# Nanobody variants against the molybdopterin synthase sulfur carrier subunit

The starting design is a 118-residue nanobody (VHH) modelled against a bacterial molybdopterin synthase sulfur carrier subunit. Structures and binding outcomes alike are predictions, with no experiment behind them.

Target sequence: MQIQLFATYRDIVNAKTVDVPVTESMTTIKELLQSLINLFPAFQKELFLDETQLSLKPHVHIFVNGRNIIHLQGLNTPFTFKDEIALIPPVGGG

Starting nanobody: QVQLVESGGGLVQAGGSLRLSCAASGSTISTMDMGWYRQAPGKERELVAAIDSDGDLTYYADSVKGRFTISRDNAKNTVYLQMNSLKPEDTAVYYCAAYDLITRAYYWGQGTQVTVSS

This is the structural model for those sequences.
Amino acid sequence: MQIQLFATYRDIVNAKTVDVPVTESMTTIKELLQSLINLFPAFQKELFLDETQLSLKPHVHIFVNGRNIIHLQGLNTPFTFKDEIALIPPVGGG
Amino acid sequence: QVQLVESGGGLVQAGGSLRLSCAASGSTISTMDMGWYRQAPGKERELVAAIDSDGDLTYYADSVKGRFTISRDNAKNTVYLQMNSLKPEDTAVYYCAAYDLITRAYYWGQGTQVTVSS
């Protein structure tokens, strides 16, 4: 499953995209992010409030087909391998 | 010091087109990921489009896909947003944003108003 990476997330992987292993039983964004963290542990503290992985940090934006998952089902948002998924930081005020 | 200056906003009828420009000074944008964001009154600032430092990777909000195009010209130190088939719901202040991959700094422009009348 390919994920597109911008800004600070690009620095973690040192690439514009990352191919994340997925299984047939992985159906939600939470599970996709867990697979990403297995490859790149630094994403744990960049994406989640704590080790429980129940809540994303404020200002973490994850997009599925151009929609922020906060407007979908959050971490329970389903995905398919056809989906366009990107991590784009919110660029809070400067 | 890096500055981003948006231009090209204005009043346009629904179905019309505008081209926004974001001119950078103080550093080259060749090492920066760039984006366009917008904010309507009383709403959160939202992503419109993003483009990576060499222009190979673009990403669009669902609401603008097929109508808006982000592009960059590193030689002119400028990022563009071509907006076609404009709708009243596109009315917002449009902000240019940059992330410098070398210095790890974020930059924002002051914004340009786009108003789409029915």

Numbering runs sequentially along each chain rather than following an antibody scheme. The binder's CDR2 lies across the target's F6 and neighboring strand residues Q4, F63, A86 and I88, while acidic side chains in CDR1 and CDR2 pair with target R10 and K16. CDR3 meets the target's A7 and the helix carrying T8 and D11. Framework residues Y37 and W108 rest against target V91.

Each variant is built on and compared with the reference, the best design up to that point.

## Y99→F

Binding with Y99→F is predicted to worsen. The CDR3 ring still lies against target A7 and T8, but without its hydroxyl it has no hydrogen bond to target D11. That loss is a likely cause, although some CDR2 contacts also disappear. The mutation is dropped.

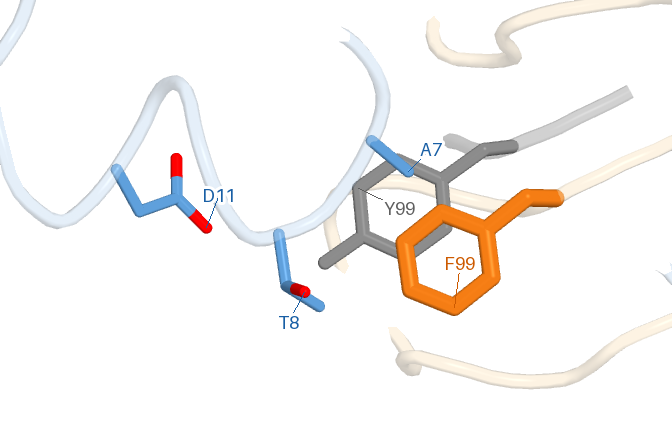
Y99→F beside target A7, T8 and D11, with the old side chain in gray, the new one in orange and target residues in blue. In every panel, a dashed line is a polar contact in that particular model; some don't hold up in repeat predictions, and the text doesn't count them.

## S53→D/R104→K

With S53→D/R104→K, the modelled binder appears to bind the target more tightly. In CDR2, a hydrogen bond to target R10 becomes a salt bridge. In CDR3, lysine keeps the salt bridge to target D11 and also nestles against it. Either mutation could be responsible, and both enter the reference.

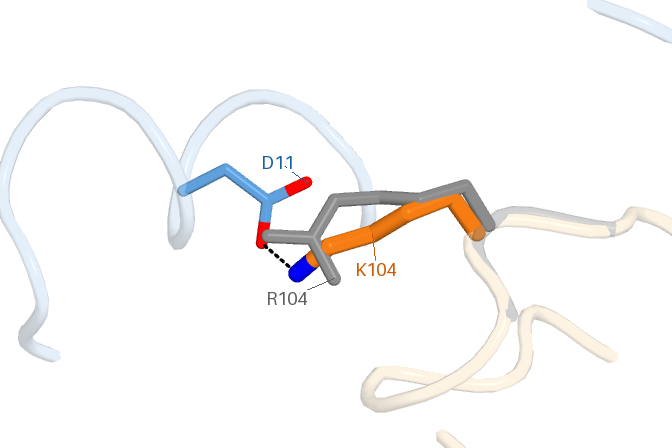
R104→K beside target D11.

## L101→V

With L101→V, the predicted affinity for the target falls. Both CDR3 side chains touch target R10, but the shorter valine may cover less of the arginine's aliphatic stem. The salt bridge to target K16 also passes from binder D56 to D53. Leucine stays.

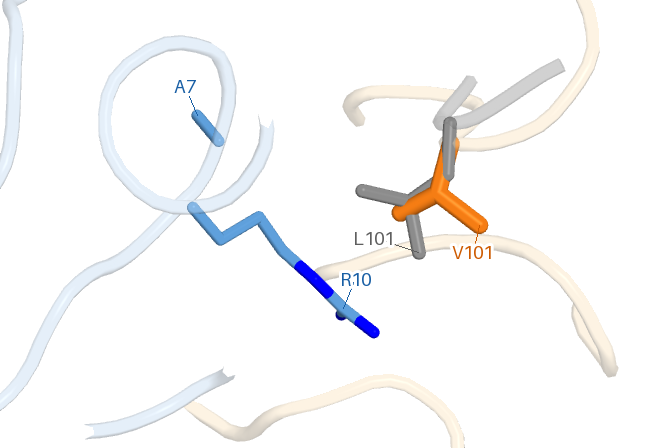
L101→V beside target A7 and R10.

## L101→F/K104→F/Y106→R

Provided L101→F/K104→F/Y106→R is present, the binder's hold is expected to loosen sharply. No reliable pose emerges, so the new contacts are unknown. These CDR3 mutations remove the charge facing target D11, replace the ring against target T8 and G92, and add bulk beside target R10. Their effects cannot be separated, and none is kept.

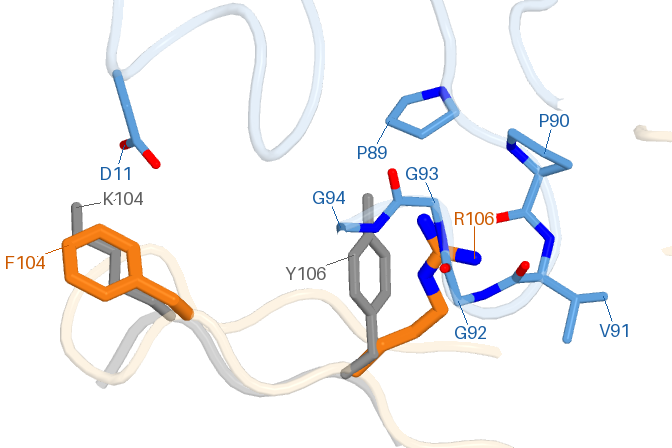
Y106→R and K104→F laid onto the earlier design's pose, with target D11 and P89 through G94.

## L57→T

Binding with L57→T is predicted to worsen. This CDR2 leucine rests on target Q4, F6 and K16, which the smaller, more polar threonine only grazes. Binder Y59 also loses touch with target Q4. Reduced nonpolar coverage is the likely cost, and leucine stays.

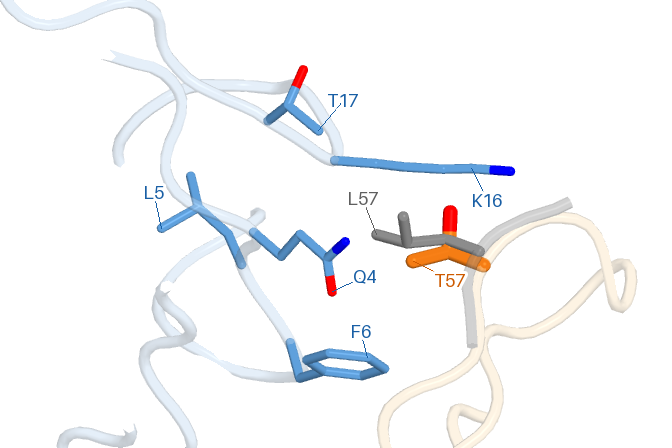
L57→T beside target Q4, F6 and K16.

## I51→V/Y59→N

With I51→V/Y59→N, the modelled binder appears to bind much less tightly. Both are in CDR2, where position 51 hardly reaches target F6 with either side chain. Y59 spreads over target residues including F6, F63, A86 and I88 and hydrogen-bonds to the backbone of N65, G66 and E84, whereas asparagine touches only I88.

The binder's framework gains contacts with target H59 and H61 but loses others with G66 and E84. Uncovering the hydrophobic patch plausibly hurts, though I51→V may contribute. Neither is kept.

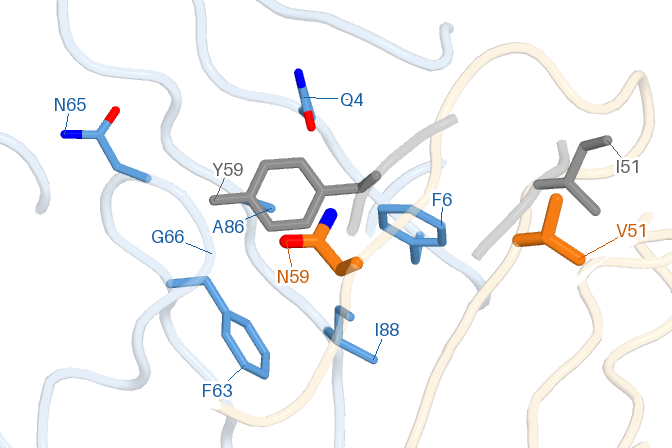
Y59→N and I51→V with target F6, F63, A86 and I88.

## D53→A/D54→S/L101→I

With D53→A/D54→S/L101→I, the computed affinity falls. Alanine gives up the salt bridge to target R10, and serine reduces the one with target K16 to a hydrogen bond. Isoleucine still touches target R10. Weaker charge pairing is a reasonable explanation, but the branching at 101 could also matter. The reference is unchanged.

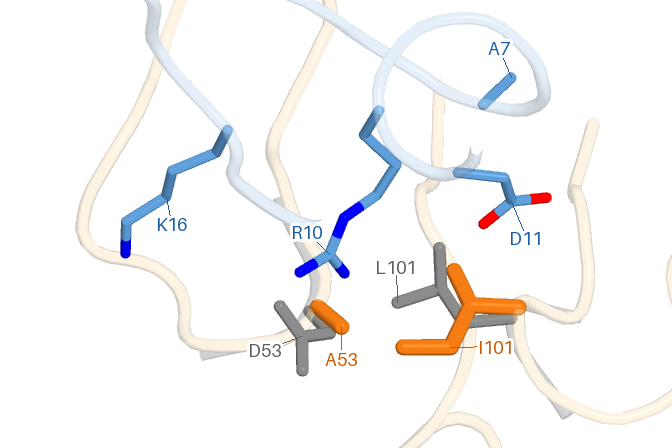
L101→I and D53→A with target R10, D11 and K16.

## T58→S/Y99→M

Provided T58→S/Y99→M is present, the predicted hold loosens greatly. Position 58 in CDR2 remains at the fringe of the interface. Methionine touches target A7 and P89, giving up tyrosine's contact with T8 and hydrogen bond to D11. Binder L101 and Y106 also lose their contacts with target R10 and T8, respectively. This points toward position 99 without isolating it, and both mutations are dropped.

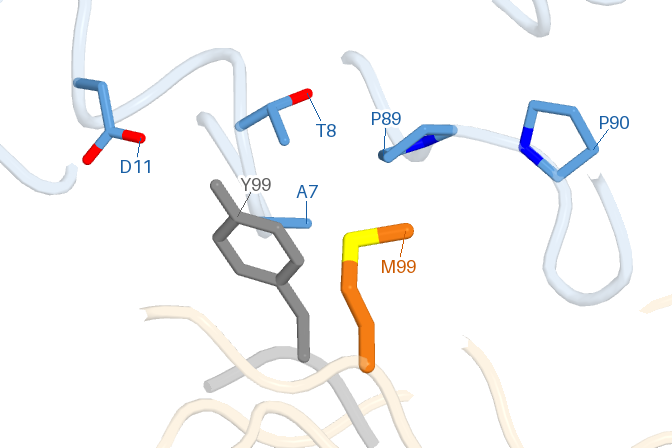
Y99→M with target A7, T8, D11 and P89.

## A50→L/D56→W/K104→R

Binding with A50→L/D56→W/K104→R is predicted to worsen greatly, and the complex cannot be placed with confidence. A50 in CDR2 sits against target F6 and I88, where leucine may not fit. Tryptophan removes a salt-bridge partner of target K16. Arginine at 104 already paired with target D11 in the starting design, so the other mutations are likelier culprits. None is kept.

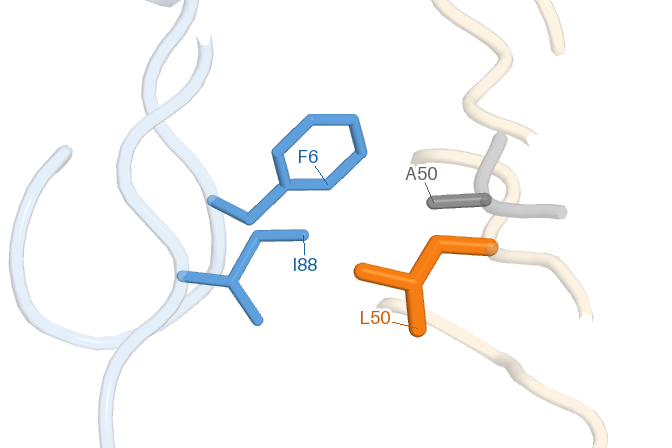
A50→L beside target F6 and I88.

## D33→L/I51→V/L57→F

With D33→L/I51→V/L57→F, the modelled binder appears to bind far less tightly, and its position is uncertain. D33 in CDR1 bonds to the backbone of target A7 and forms a salt bridge with R10, and a leucine side chain can do neither. The larger ring at 57, near target F6, or the trimmed side chain at 51 could add to the damage. The variant is set aside.

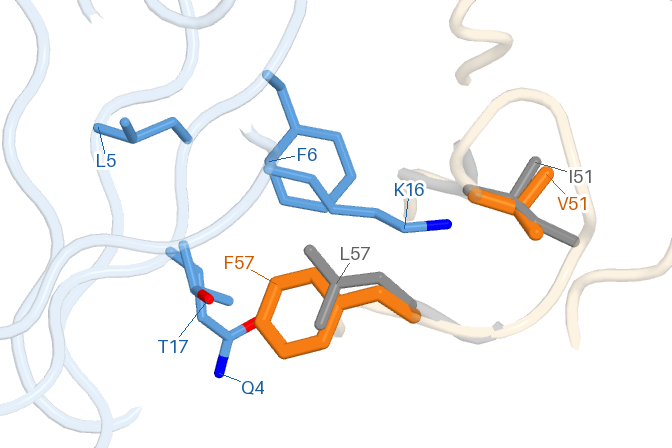
L57→F and I51→V laid onto the earlier design's pose, with target Q4, F6 and K16.

## D56→E/Y59→L/Y99→K

With D56→E/Y59→L/Y99→K, the predicted affinity falls steeply, leaving no trustworthy pose to inspect. Glutamate retains the charge facing target K16, but the binder loses both the ring over target F63 and I88 and the ring against A7 and T8. Lysine could in principle pair with target D11, yet that does not rescue this combination. The reference stands.

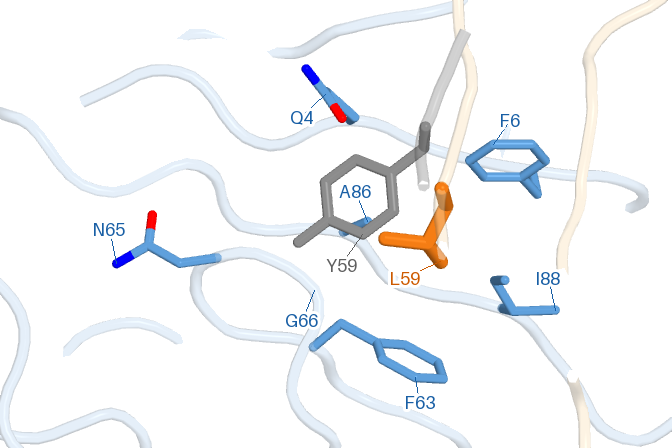
Y59→L with target F6, F63, A86 and I88.

## Y59→Q

Provided Y59→Q is present, the binder's hold is expected to tighten. Glutamine gives up tyrosine's backbone hydrogen bonds but still covers target F6, F63, A86 and I88. In the framework, E44 gains a hydrogen bond to target H59, L47 meets target H61, and D62 trades target G66 for the backbone of N68. Binder K65 loses its salt bridge to target E84.

The asparagine variant shows a similar framework shift, so glutamine's advantage may be that it is long enough to keep the patch covered as well. This variant becomes the reference.

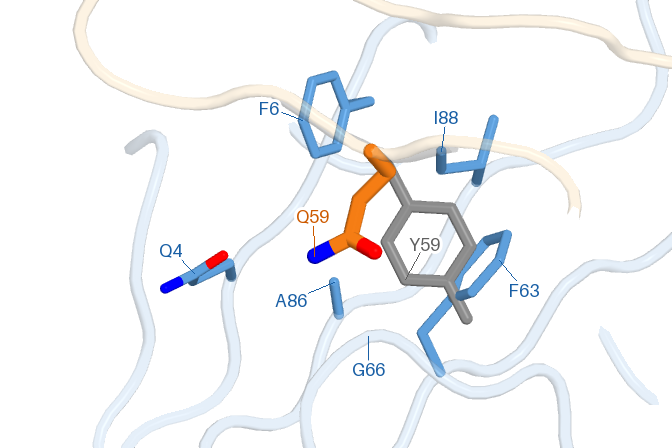
Y59→Q, with the old binder laid onto the new pose, beside target F6, F63, A86 and I88.

## Y99→T

Binding with Y99→T is predicted to worsen markedly. Threonine touches only target A7, losing T8 and D11, and binder L101 and Y106 again come away from target R10 and T8. A hydroxyl on so short a side chain apparently cannot reach target D11, and the ring may also brace the surrounding CDR3. Tyrosine stays.

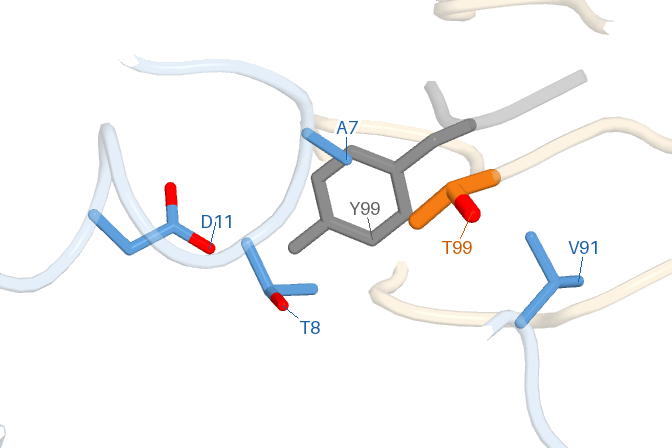
Y99→T with target A7, T8, D11 and V91.

## Y99→G

With Y99→G, the modelled binder appears to bind much less tightly and finds no dependable pose. Glycine offers no side chain to target A7, T8 or D11, and it may also make CDR3 more flexible. The mutation is dropped.

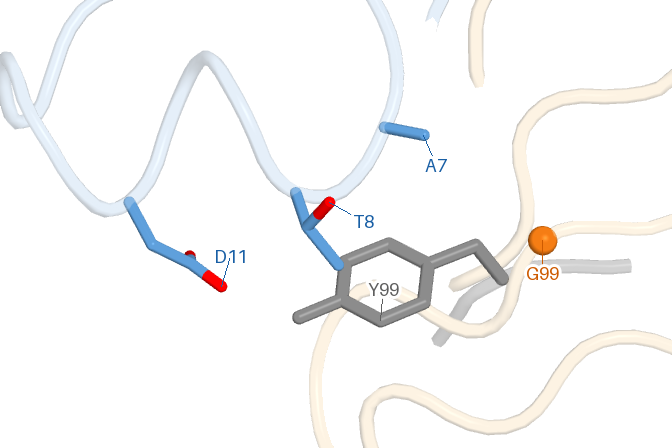
Y99→G beside target A7, T8 and D11.

## D52→M

With D52→M, the predicted affinity stays about where it was. This CDR2 position exchanges a salt bridge to target K16 for nonpolar contact with target F6 and K16. The two seem roughly to balance, perhaps because other binder acids lie near that lysine. The reference keeps aspartate.

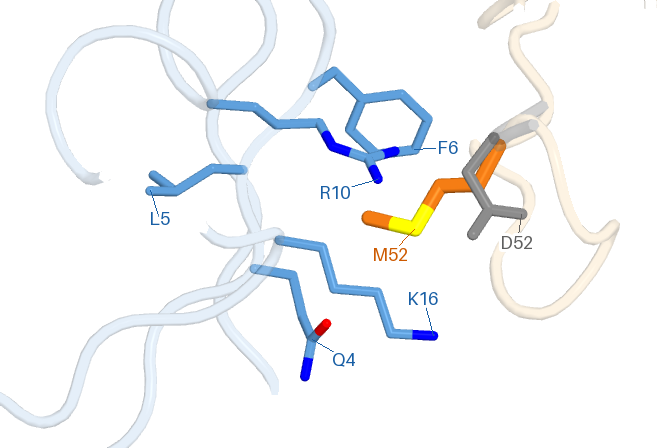
D52→M with target F6, R10 and K16.

## I51→Q/L57→Y

Provided I51→Q/L57→Y is present, the computed hold loosens. Position 51 still only brushes target F6. Tyrosine keeps leucine's contacts with target Q4 and F6 and adds A86, but binder Q59 loses both F6 and A86. The ring may be displacing its neighbor, or glutamine at 51 may unsettle CDR2. Neither is kept.

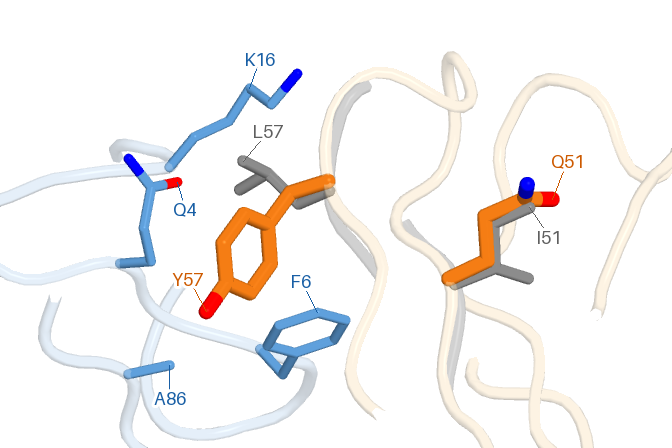
L57→Y and I51→Q with target Q4, F6 and A86.

## I51→F/D52→H

Binding with I51→F/D52→H is predicted to worsen. Histidine replaces the salt bridge to target K16 with contact against F6 and K16 and a hydrogen bond to the backbone of L5. Phenylalanine at 51 scarcely meets the target, and binder L47 loses target I88. These contacts do not clearly explain the outcome. Both mutations are dropped.

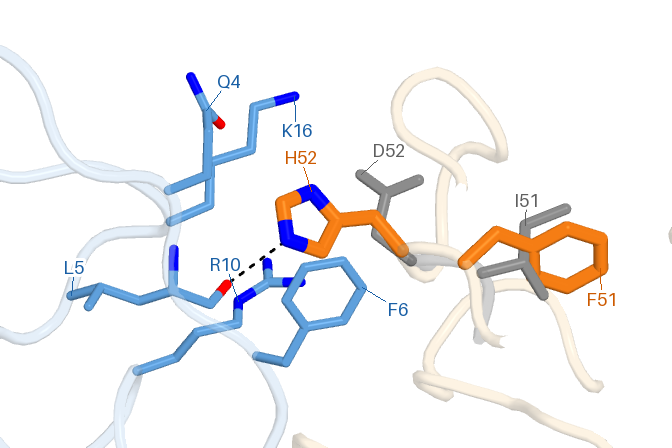
D52→H and I51→F with target L5, F6 and K16.

## D52→W/D54→E/Y99→H

With D52→W/D54→E/Y99→H, the modelled binder appears to bind more tightly. Tryptophan gives up the salt bridge, hydrogen-bonds to the backbone of target L5, and spreads across L5, F6, K16, A86 and I88. Binder L57 and Q59 lose contact with target F6, while D33 gains it. Glutamate preserves a salt bridge to target K16, and histidine keeps a ring against target A7 and T8 with a hydrogen bond to D11.

Tryptophan's broad footprint is a plausible source of the gain, but no variant isolates it. All three are carried forward.

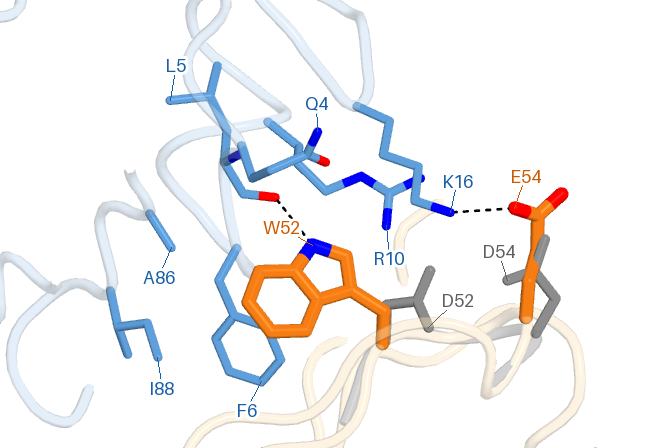
D52→W and D54→E with target L5, F6, K16, A86 and I88.

## Final design

The best design overall carries D52→W/S53→D/D54→E/Y59→Q/Y99→H/R104→K. It is predicted to bind far better than the start, with a confidently modelled interface.

Final nanobody: QVQLVESGGGLVQAGGSLRLSCAASGSTISTMDMGWYRQAPGKERELVAAIWDEGDLTQYADSVKGRFTISRDNAKNTVYLQMNSLKPEDTAVYYCAAHDLITKAYYWGQGTQVTVSS

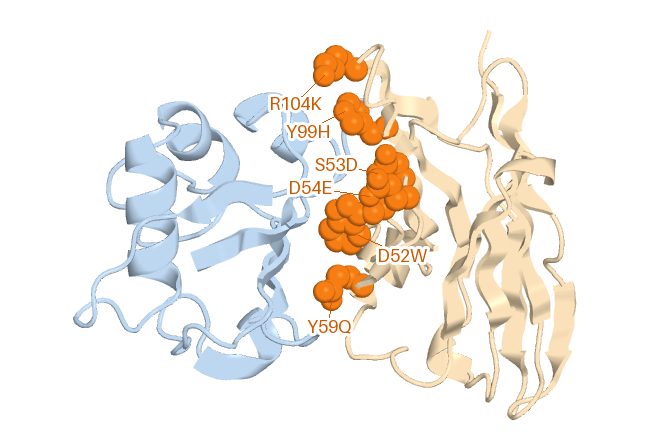
The whole final complex, with the target in pale blue, the binder in pale orange and side chains that differ from the start as orange spheres.

## What the predictions favor

The predictions favor covering the target's hydrophobic patch of F6, F63, A86 and I88. The final binder does this with tryptophan at 52 and glutamine at 59, flanked by L47, a small A50 and L57. Glutamine outperforms tyrosine at 59, while variants carrying asparagine or leucine there fare poorly alongside other mutations. Shrinking 57 to threonine is unfavorable.

Binder position 99 appears to need a ring that lies against target A7 and T8 and also hydrogen-bonds to D11, as tyrosine and histidine do. Phenylalanine falls short, and threonine and glycine are much worse.

Around these sites, the predictions favor complementary charge: acids at binder 33 and 53 for target R10, acids at 54 and 56 for target K16, and a basic residue at 104 for target D11. Position 52 can do without its acid. Leucine is preferred to valine at 101, against target R10. Binder Y37, Y106 and W108 cover target V91 and G92, although their individual importance is untested.

The changes to avoid are those that uncover the patch, remove the polar ring at 99 or strip the charges facing target R10 and D11. Added bulk at 50 or 57 and substitutions at 51 also merit caution, though they are seen only in combinations.